# Mutating a minibinder against peptidyl-tRNA hydrolase

The target, a eukaryotic peptidyl-tRNA hydrolase: MPPKNAVLVMYVVLRRDLLTELKWPIGALVAQACHASTAVLWTHKDDSSTVDYMANMGSMRKVLLEVKNEQELKSISDTLISQKIDHNLWIEQPENIATCIALKPYPRNDVQPFLKHLSLFS

The starting 66-residue binder: MLEYLKKLNKAYTEGNLEPENAAKFKKKFGALLAEVEKIKDPKEKEAAERKVLVAMTAEGHANKPV

A model of the two together, with the target as the first chain:
Amino acid sequence: MPPKNAVLVMYVVLRRDLLTELKWPIGALVAQACHASTAVLWTHKDDSSTVDYMANMGSMRKVLLEVKNEQELKSISDTLISQKIDHNLWIEQPENIATCIALKPYPRNDVQPFLKHLSLFS
Amino acid sequence: MLEYLKKLNKAYTEGNLEPENAAKFKKKFGALLAEVEKIKDPKEKEAAERKVLVAMTAEGHANKPV
Repeated sequence: MPPKNAVLVMYVVLRRDLLTELKWPIGALVAQACHASTAVLWTHKDDSSTVDYMANMGSMRKVLLEVKNEQELKSISDTLISQKIDHNLWIEQPENIATCIALKPYPRNDVQPFLKHLSLFS
Repeated sequence: MLEYLKKLNKAYTEGNLEPENAAKFKKKFGALLAEVEKIKDPKEKEAAERKVLVAMTAEGHANKPV
């Protein structure tokens, strides 16, 4: 029985200041989202939501959101931790800075309230 | 910030870049950091450190093997 409300989404939160302030090339920004997404999927590979998300590979959905800087990114991670929402906070080396969050696949309504204040990364 | 930038320069030149690019990176940013170290005014020094941070990480990521 497929769940009626279980459209699974991976939310990804990326620092805009990597682009606008640090002037990182676009490929480096894309790599951060890839790092975080790969890490969270592997870490949670046995979870039912991850298995279901990956089983429907042709229809995987990600929503990419932006935050202004590292402090706001870490604040979002703290909120997700407090709500027991699984995610990866990617720490880029050699800079040793947080760059991106990727959430484990979730139904949108389970996580959207904690992310609804963020704009799409455009 | 100066000590962090020196460590970052070392990390890029010792492991993250191809040898040809590492030599150029080390020469360029080593010279820039030496000039920043001479600055006496704290406001001017912080501004210079920020400029080096931007240039260094942008160039480091542009030359990083994919």

The target site includes Glu21 through Pro25, helical Ala28 and Ala31, and the stretch from Glu92 to Ile97. The binder faces it with helices 1 and 3 and nearby loops. All structures and binding changes here are computed predictions, not observations. Each mutant is built on and compared with the incumbent, the best design so far.

## Leu53→Tyr + Ala62→Val

Q: Is the Leu53→Tyr + Ala62→Val mutant predicted to bind more tightly than the incumbent?

A: No; predicted binding is far weaker. In helix 3, binder Leu53 rests against target Leu22, while Ala62 only grazes target Pro25. The mutant cannot be placed reliably. Either larger side chain might crowd the interface.

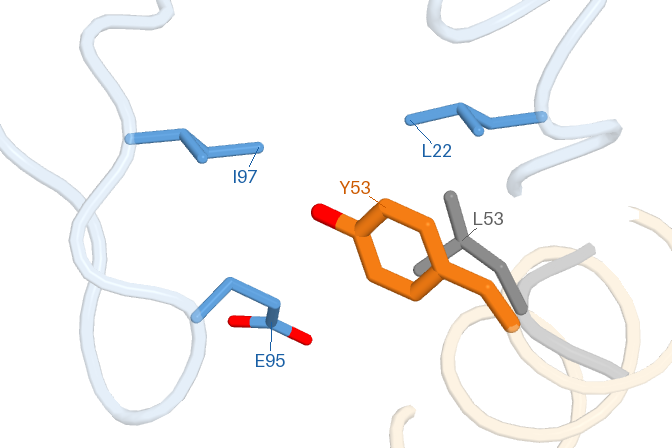
Leu53→Tyr on the incumbent's pose near Leu22, Glu95 and Ile97, with the old side chain gray, the new orange and target residues blue. In every panel, a dashed line is a polar contact in that particular model; some don't hold up in repeat predictions, and the text doesn't count them.

## Leu8→Gln

Q: How does predicted affinity change with Leu8→Gln?

A: It falls. Binder Leu8, in helix 1, lies against target Pro94 and Glu95. Glutamine yields no dependable pose, perhaps because its polar amide suits that packing poorly.

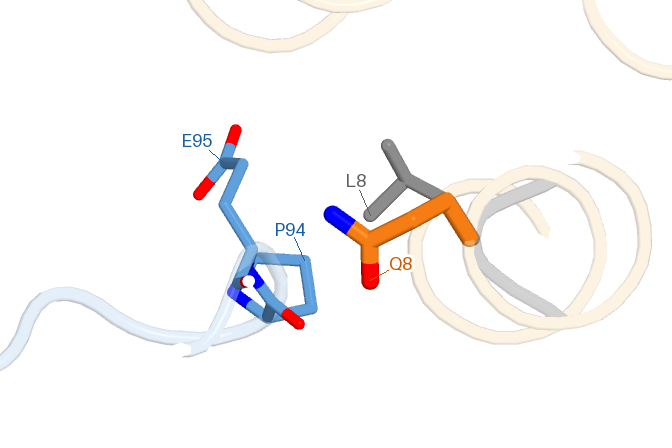
Leu8→Gln on the incumbent's pose, beside target Pro94 and Glu95.

## Ala11→Gln

Q: Does Ala11→Gln leave predicted binding better or worse?

A: Neither; it looks about equal. Both side chains touch target Pro94 from helix 1, and the longer one adds no new partner.

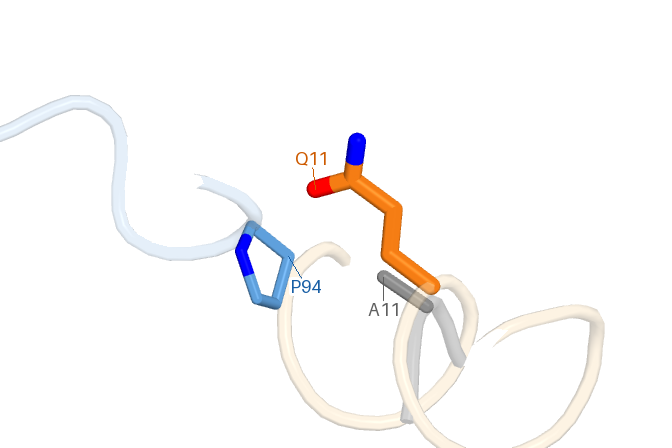
Ala11→Gln beside target Pro94.

## Lys64→Arg

Q: In your view, should Lys64→Arg make the binder stick better?

A: No, predicted binding stays roughly where it was. The binder's loop lysine forms a salt bridge with target Glu92 and hydrogen-bonds to the Gln93 backbone. Arginine bridges both Glu92 and Glu95, but the backbone bond goes, as does binder Thr57's contact with Glu95. These changes may cancel.

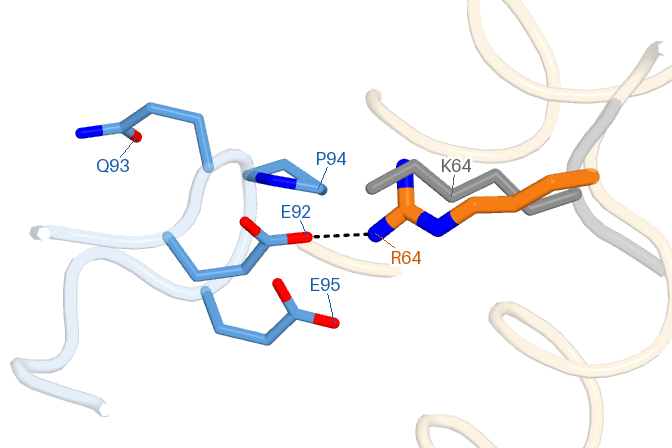
Lys64→Arg with target Glu92 through Glu95.

## Leu8→Met + Tyr12→Ser

Q: Is Leu8→Met + Tyr12→Ser a predicted gain in affinity?

A: No, it sharply reduces predicted affinity, leaving no credible pose. Both original helix 1 residues touch target Pro94; Leu8 also meets Glu95, to which Tyr12 donates a hydrogen bond. Serine is probably too short to replace the ring, though methionine may also contribute.

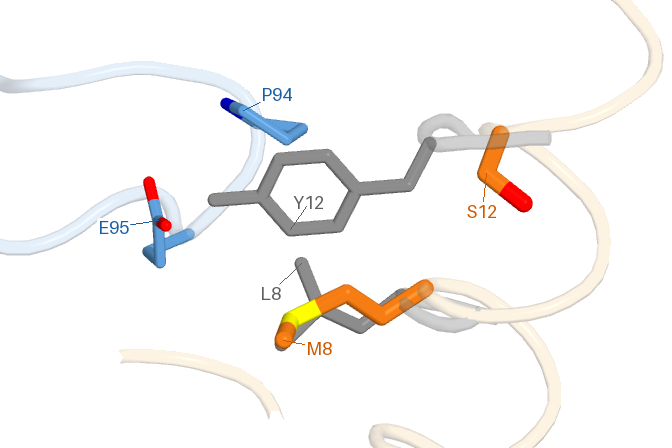
Leu8→Met + Tyr12→Ser on the incumbent's pose, near target Pro94 and Glu95.

## His61→Ala

Q: Does His61→Ala favour or disfavour modelled binding?

A: It does neither. Binder His61, in helix 3, touches target Trp24, Pro25, Ala28 and Glu92 and hydrogen-bonds to Glu95. Alanine keeps only Trp24. Meanwhile, binder Lys64 gains a salt bridge to Glu95 and Thr57 loses contact with it. Either Lys64 compensates or histidine contributes less than its contacts suggest.

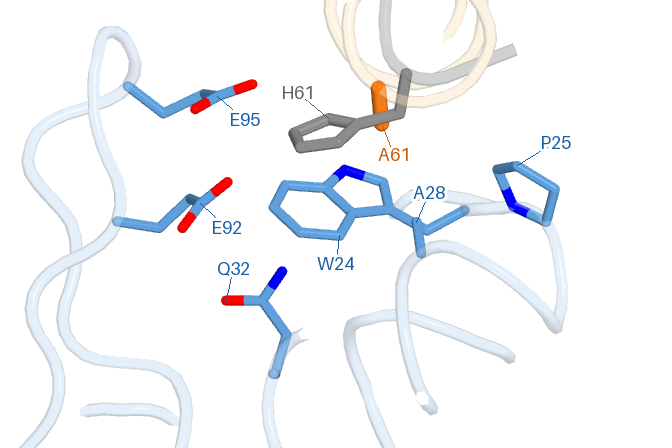
His61→Ala among target Trp24, Pro25, Ala28, Glu92 and Glu95.

## Tyr12→Glu

Q: Is the Tyr12→Glu mutant expected to bind more tightly?

A: No; predicted binding is much weaker, and its placement is uncertain. Glutamate removes the ring lying on target Pro94 and the hydroxyl bonded to Glu95, whose negative charge may now repel it.

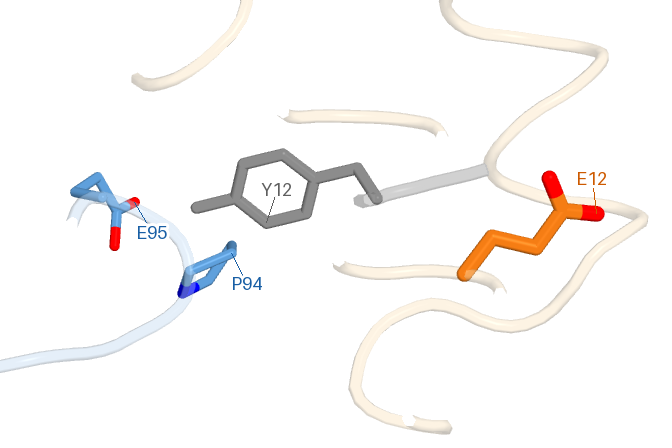
Tyr12→Glu on the incumbent's pose, near target Pro94 and Glu95.

## Leu53→Glu

Q: What happens to predicted affinity with Leu53→Glu?

A: It falls steeply, and no trustworthy pose emerges. A charged group is probably a poor substitute for leucine against the hydrophobic target Leu22.

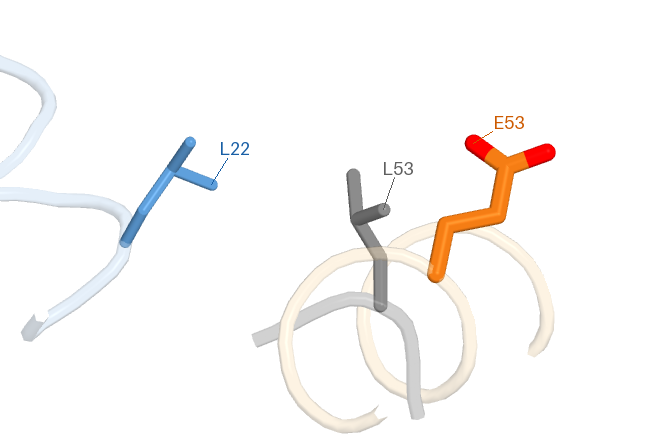
Leu53→Glu on the incumbent's pose, beside target Leu22.

## Tyr4→Lys + Leu8→Met

Q: Is modelled binding better or worse with Tyr4→Lys + Leu8→Met?

A: Worse. Binder Tyr4, in helix 1, leans on target Glu95 and hydrogen-bonds to its backbone; Leu8 covers Pro94 and Glu95. Although lysine complements glutamate's charge, the pose becomes unreliable. Neither mutation can be blamed individually.

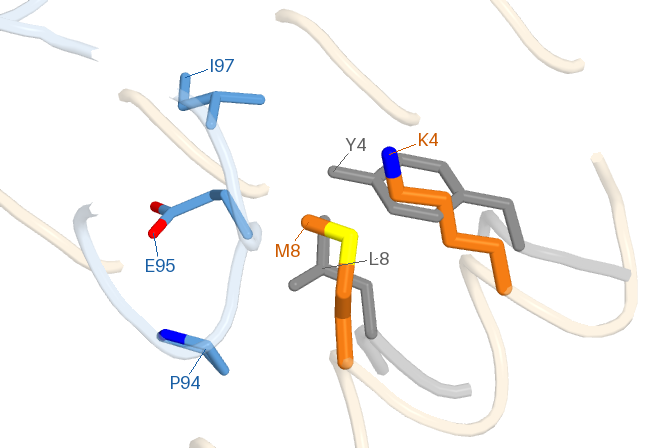
Tyr4→Lys + Leu8→Met near target Pro94, Glu95 and Ile97.

## Asn16→Ile

Q: Would you expect Asn16→Ile to help the binder stick?

A: Yes, it improves predicted binding. This binder loop position touches target Pro94 before and after, but a hydrophobic side chain plausibly suits the proline ring better than an amide. The mutant becomes the incumbent.

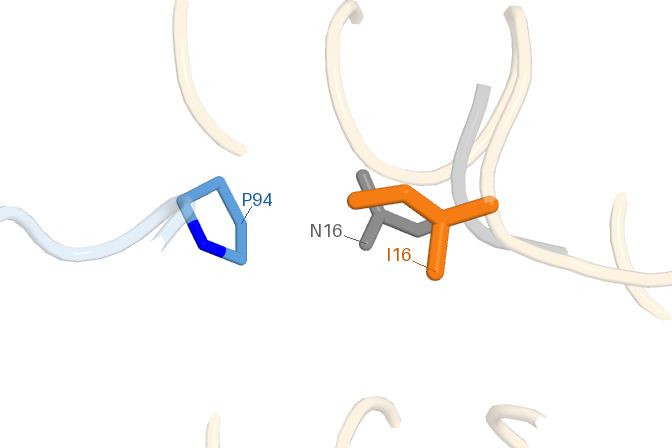
Asn16→Ile beside target Pro94.

## Thr57→Asn

Q: Is Thr57→Asn predicted to gain affinity?

A: No, predicted affinity drops heavily. Binder Thr57, in helix 3, hydrogen-bonds to target Trp24 and nestles against Trp24 and Glu95. Asparagine can also form hydrogen bonds but gives no convincing pose, suggesting that threonine's compact, branched shape matters.

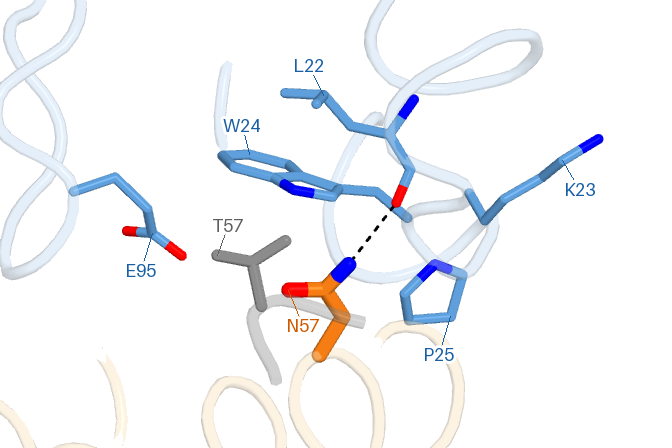
Thr57→Asn among target Leu22 through Pro25 and Glu95.

## His61→Gln

Q: Is His61→Gln favourable for computed binding?

A: It strongly favours computed binding. Glutamine keeps histidine's contacts with target Trp24 and Glu92 and its hydrogen bond to Glu95, loses Ala28, and adds a hydrogen bond to Glu92. Engaging both glutamates, which neither histidine nor alanine does by hydrogen bonding, may explain the gain. This is the new incumbent.

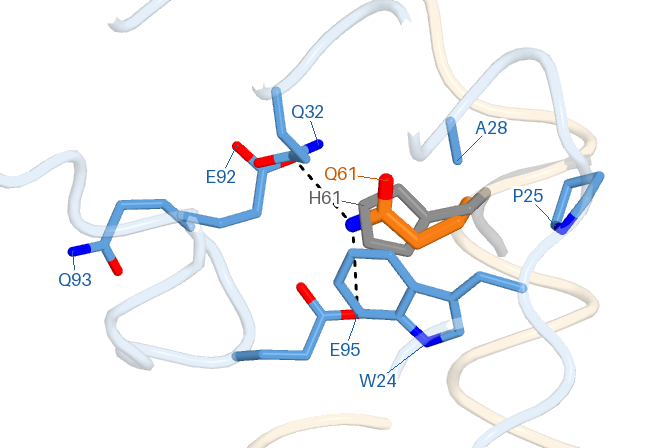
His61→Gln among target Trp24, Ala28, Glu92 and Glu95.

## Ile16→Tyr

Q: Does the Ile16→Tyr mutant bind more tightly in the model?

A: No, predicted binding is essentially unchanged, so isoleucine stays. Tyrosine keeps target Pro94 and also reaches Gln93. Nonpolar contact with the proline may be what counts.

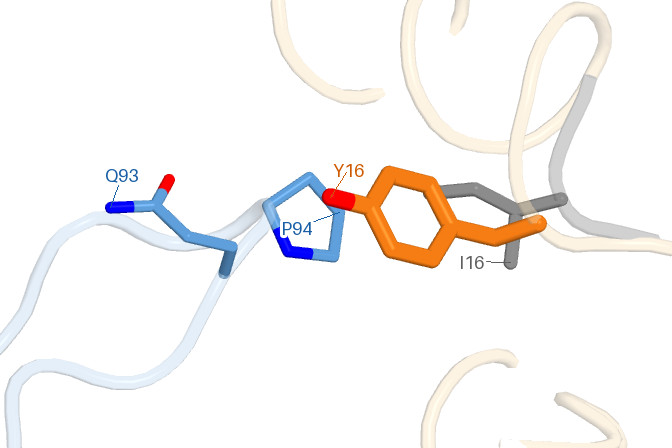
Ile16→Tyr beside target Gln93 and Pro94.

## Glu18→Ser

Q: How does predicted affinity respond to Glu18→Ser?

A: It holds steady. Neither side chain at this binder loop position makes lasting contact with the target.

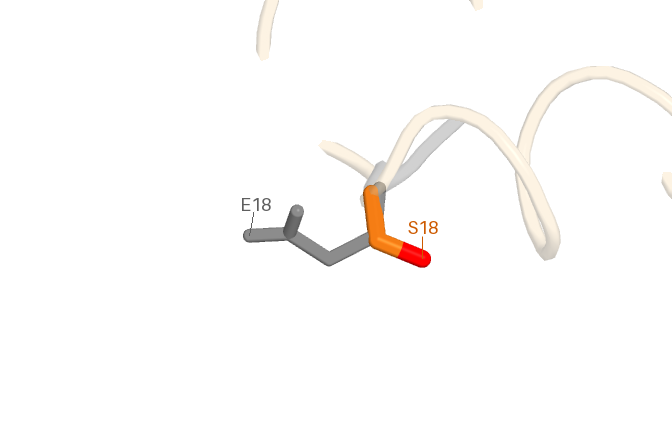
Glu18→Ser, with no target residue close enough to draw.

## Arg50→Gln

Q: Does Arg50→Gln leave predicted binding better or worse?

A: Neither. Binder Arg50, in helix 3, forms a salt bridge with target Glu21, whereas glutamine has no stable partner. The bridge apparently adds little, perhaps because water competes for both charges.

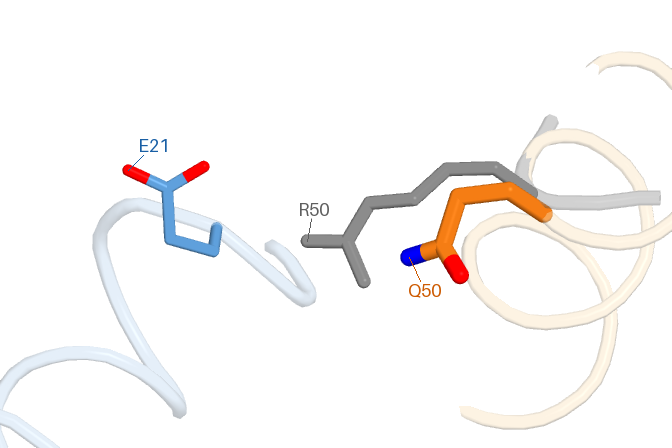
Arg50→Gln near target Glu21.

## Leu8→Ile + Val66→Gln

Q: Do you expect Leu8→Ile + Val66→Gln to make the binder stick better?

A: Yes, predicted binding improves, and both mutations join the incumbent. Isoleucine keeps target Glu95 but loses Pro94, while the binder's last residue touches target Ala31 as either valine or glutamine. These contacts do not explain the gain, and neither mutation is tested alone.

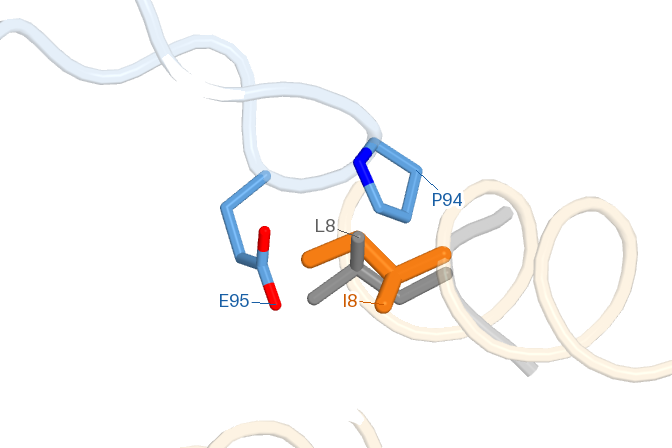
Leu8→Ile beside target Pro94 and Glu95.

## Ile16→Leu + Gln66→Tyr

Q: Is Ile16→Leu + Gln66→Tyr a predicted affinity gain?

A: No, it greatly reduces predicted affinity. Leucine still touches target Pro94. Tyrosine keeps Ala31, adds Gly27 and Ala28, and hydrogen-bonds to the Ala28 backbone, but binder Gln61 loses its packing against Glu92. The ring may disturb Gln61, although leucine could also be responsible.

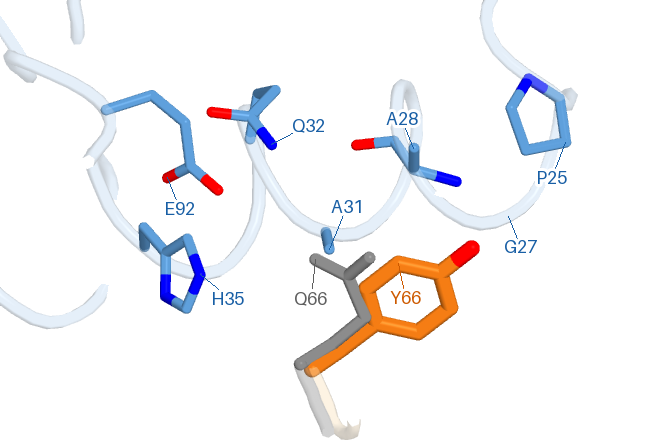
Gln66→Tyr near target Gly27, Ala28, Ala31 and Glu92.

## Ile16→Tyr, with Ile8 and Gln66

Q: Does Ile16→Tyr favour or disfavour modelled binding in this background?

A: It does neither. Tyrosine again adds target Gln93 to the Pro94 contact without apparent benefit, and isoleucine stays.

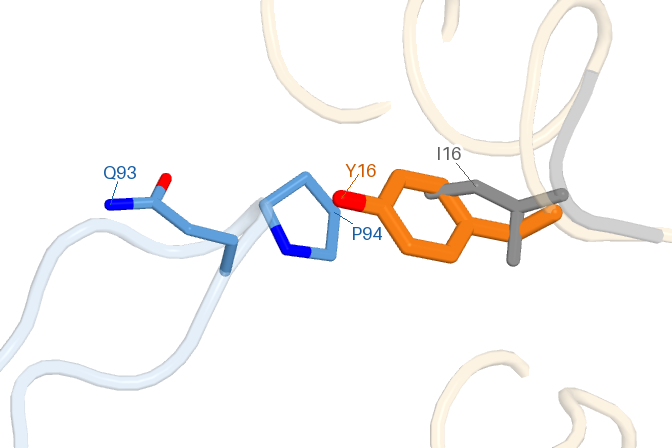
Ile16→Tyr next to target Gln93 and Pro94.

## Tyr12→Asp

Q: Is the Tyr12→Asp mutant predicted to bind more tightly?

A: No; predicted binding is far weaker, with no reliable pose. Binder Tyr12 lies against target Pro94 and Glu95 and hydrogen-bonds to the latter. Serine, glutamate and aspartate all lack its ring and reach, and the acids probably add repulsion.

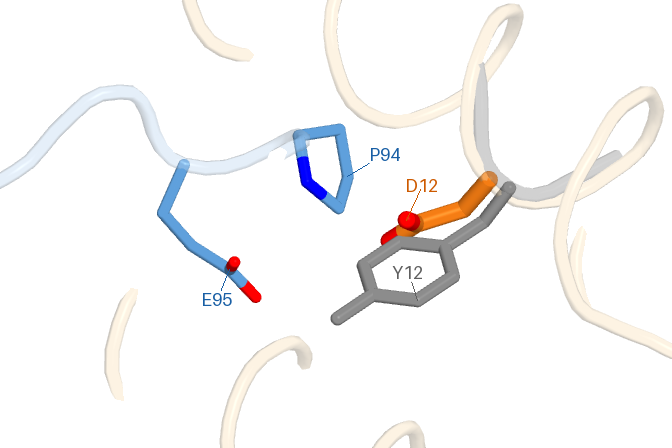
Tyr12→Asp on the incumbent's pose, near target Pro94 and Glu95.

## What the target wants

The best design carries Leu8→Ile + Asn16→Ile + His61→Gln + Val66→Gln. Its modelled interface is confident, and it is predicted to bind far better than the start.

Its sequence: MLEYLKKINKAYTEGILEPENAAKFKKKFGALLAEVEKIKDPKEKEAAERKVLVAMTAEGQANKPQ

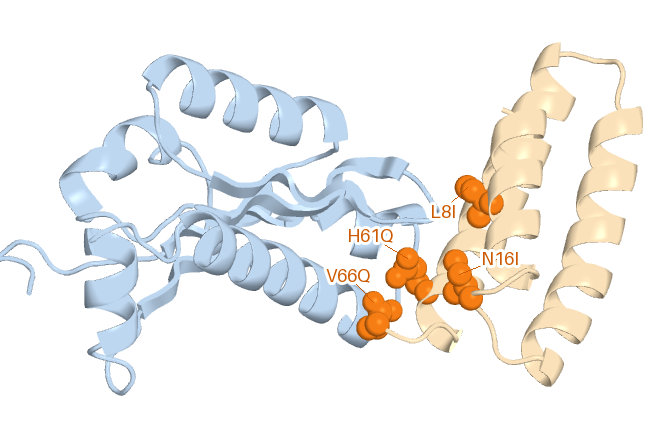
The final complex, with the target pale blue, the binder pale orange and mutated side chains as orange spheres.

Around target Pro94 and Glu95, the predictions favour tyrosine at binder position 12, isoleucine or tyrosine at 16, and a branched hydrophobic residue at 8. Tyr4 is retained, though never changed alone. On helix 3, they favour Leu53 against target Leu22, Thr57 against Trp24, and Gln61 hydrogen-bonded to both Glu92 and Glu95. Binder positions 11, 18, 50 and 64 tolerate the mutations tried.

The predictions argue against acids at binder positions 12 and 53, glutamine at 8 and asparagine at 57. Tyrosine at 53 or 66 is suspect, though each appears only in a double mutant. Overall, they favour well-fitted nonpolar packing and well-placed hydrogen bonds over simply adding contacts or salt bridges.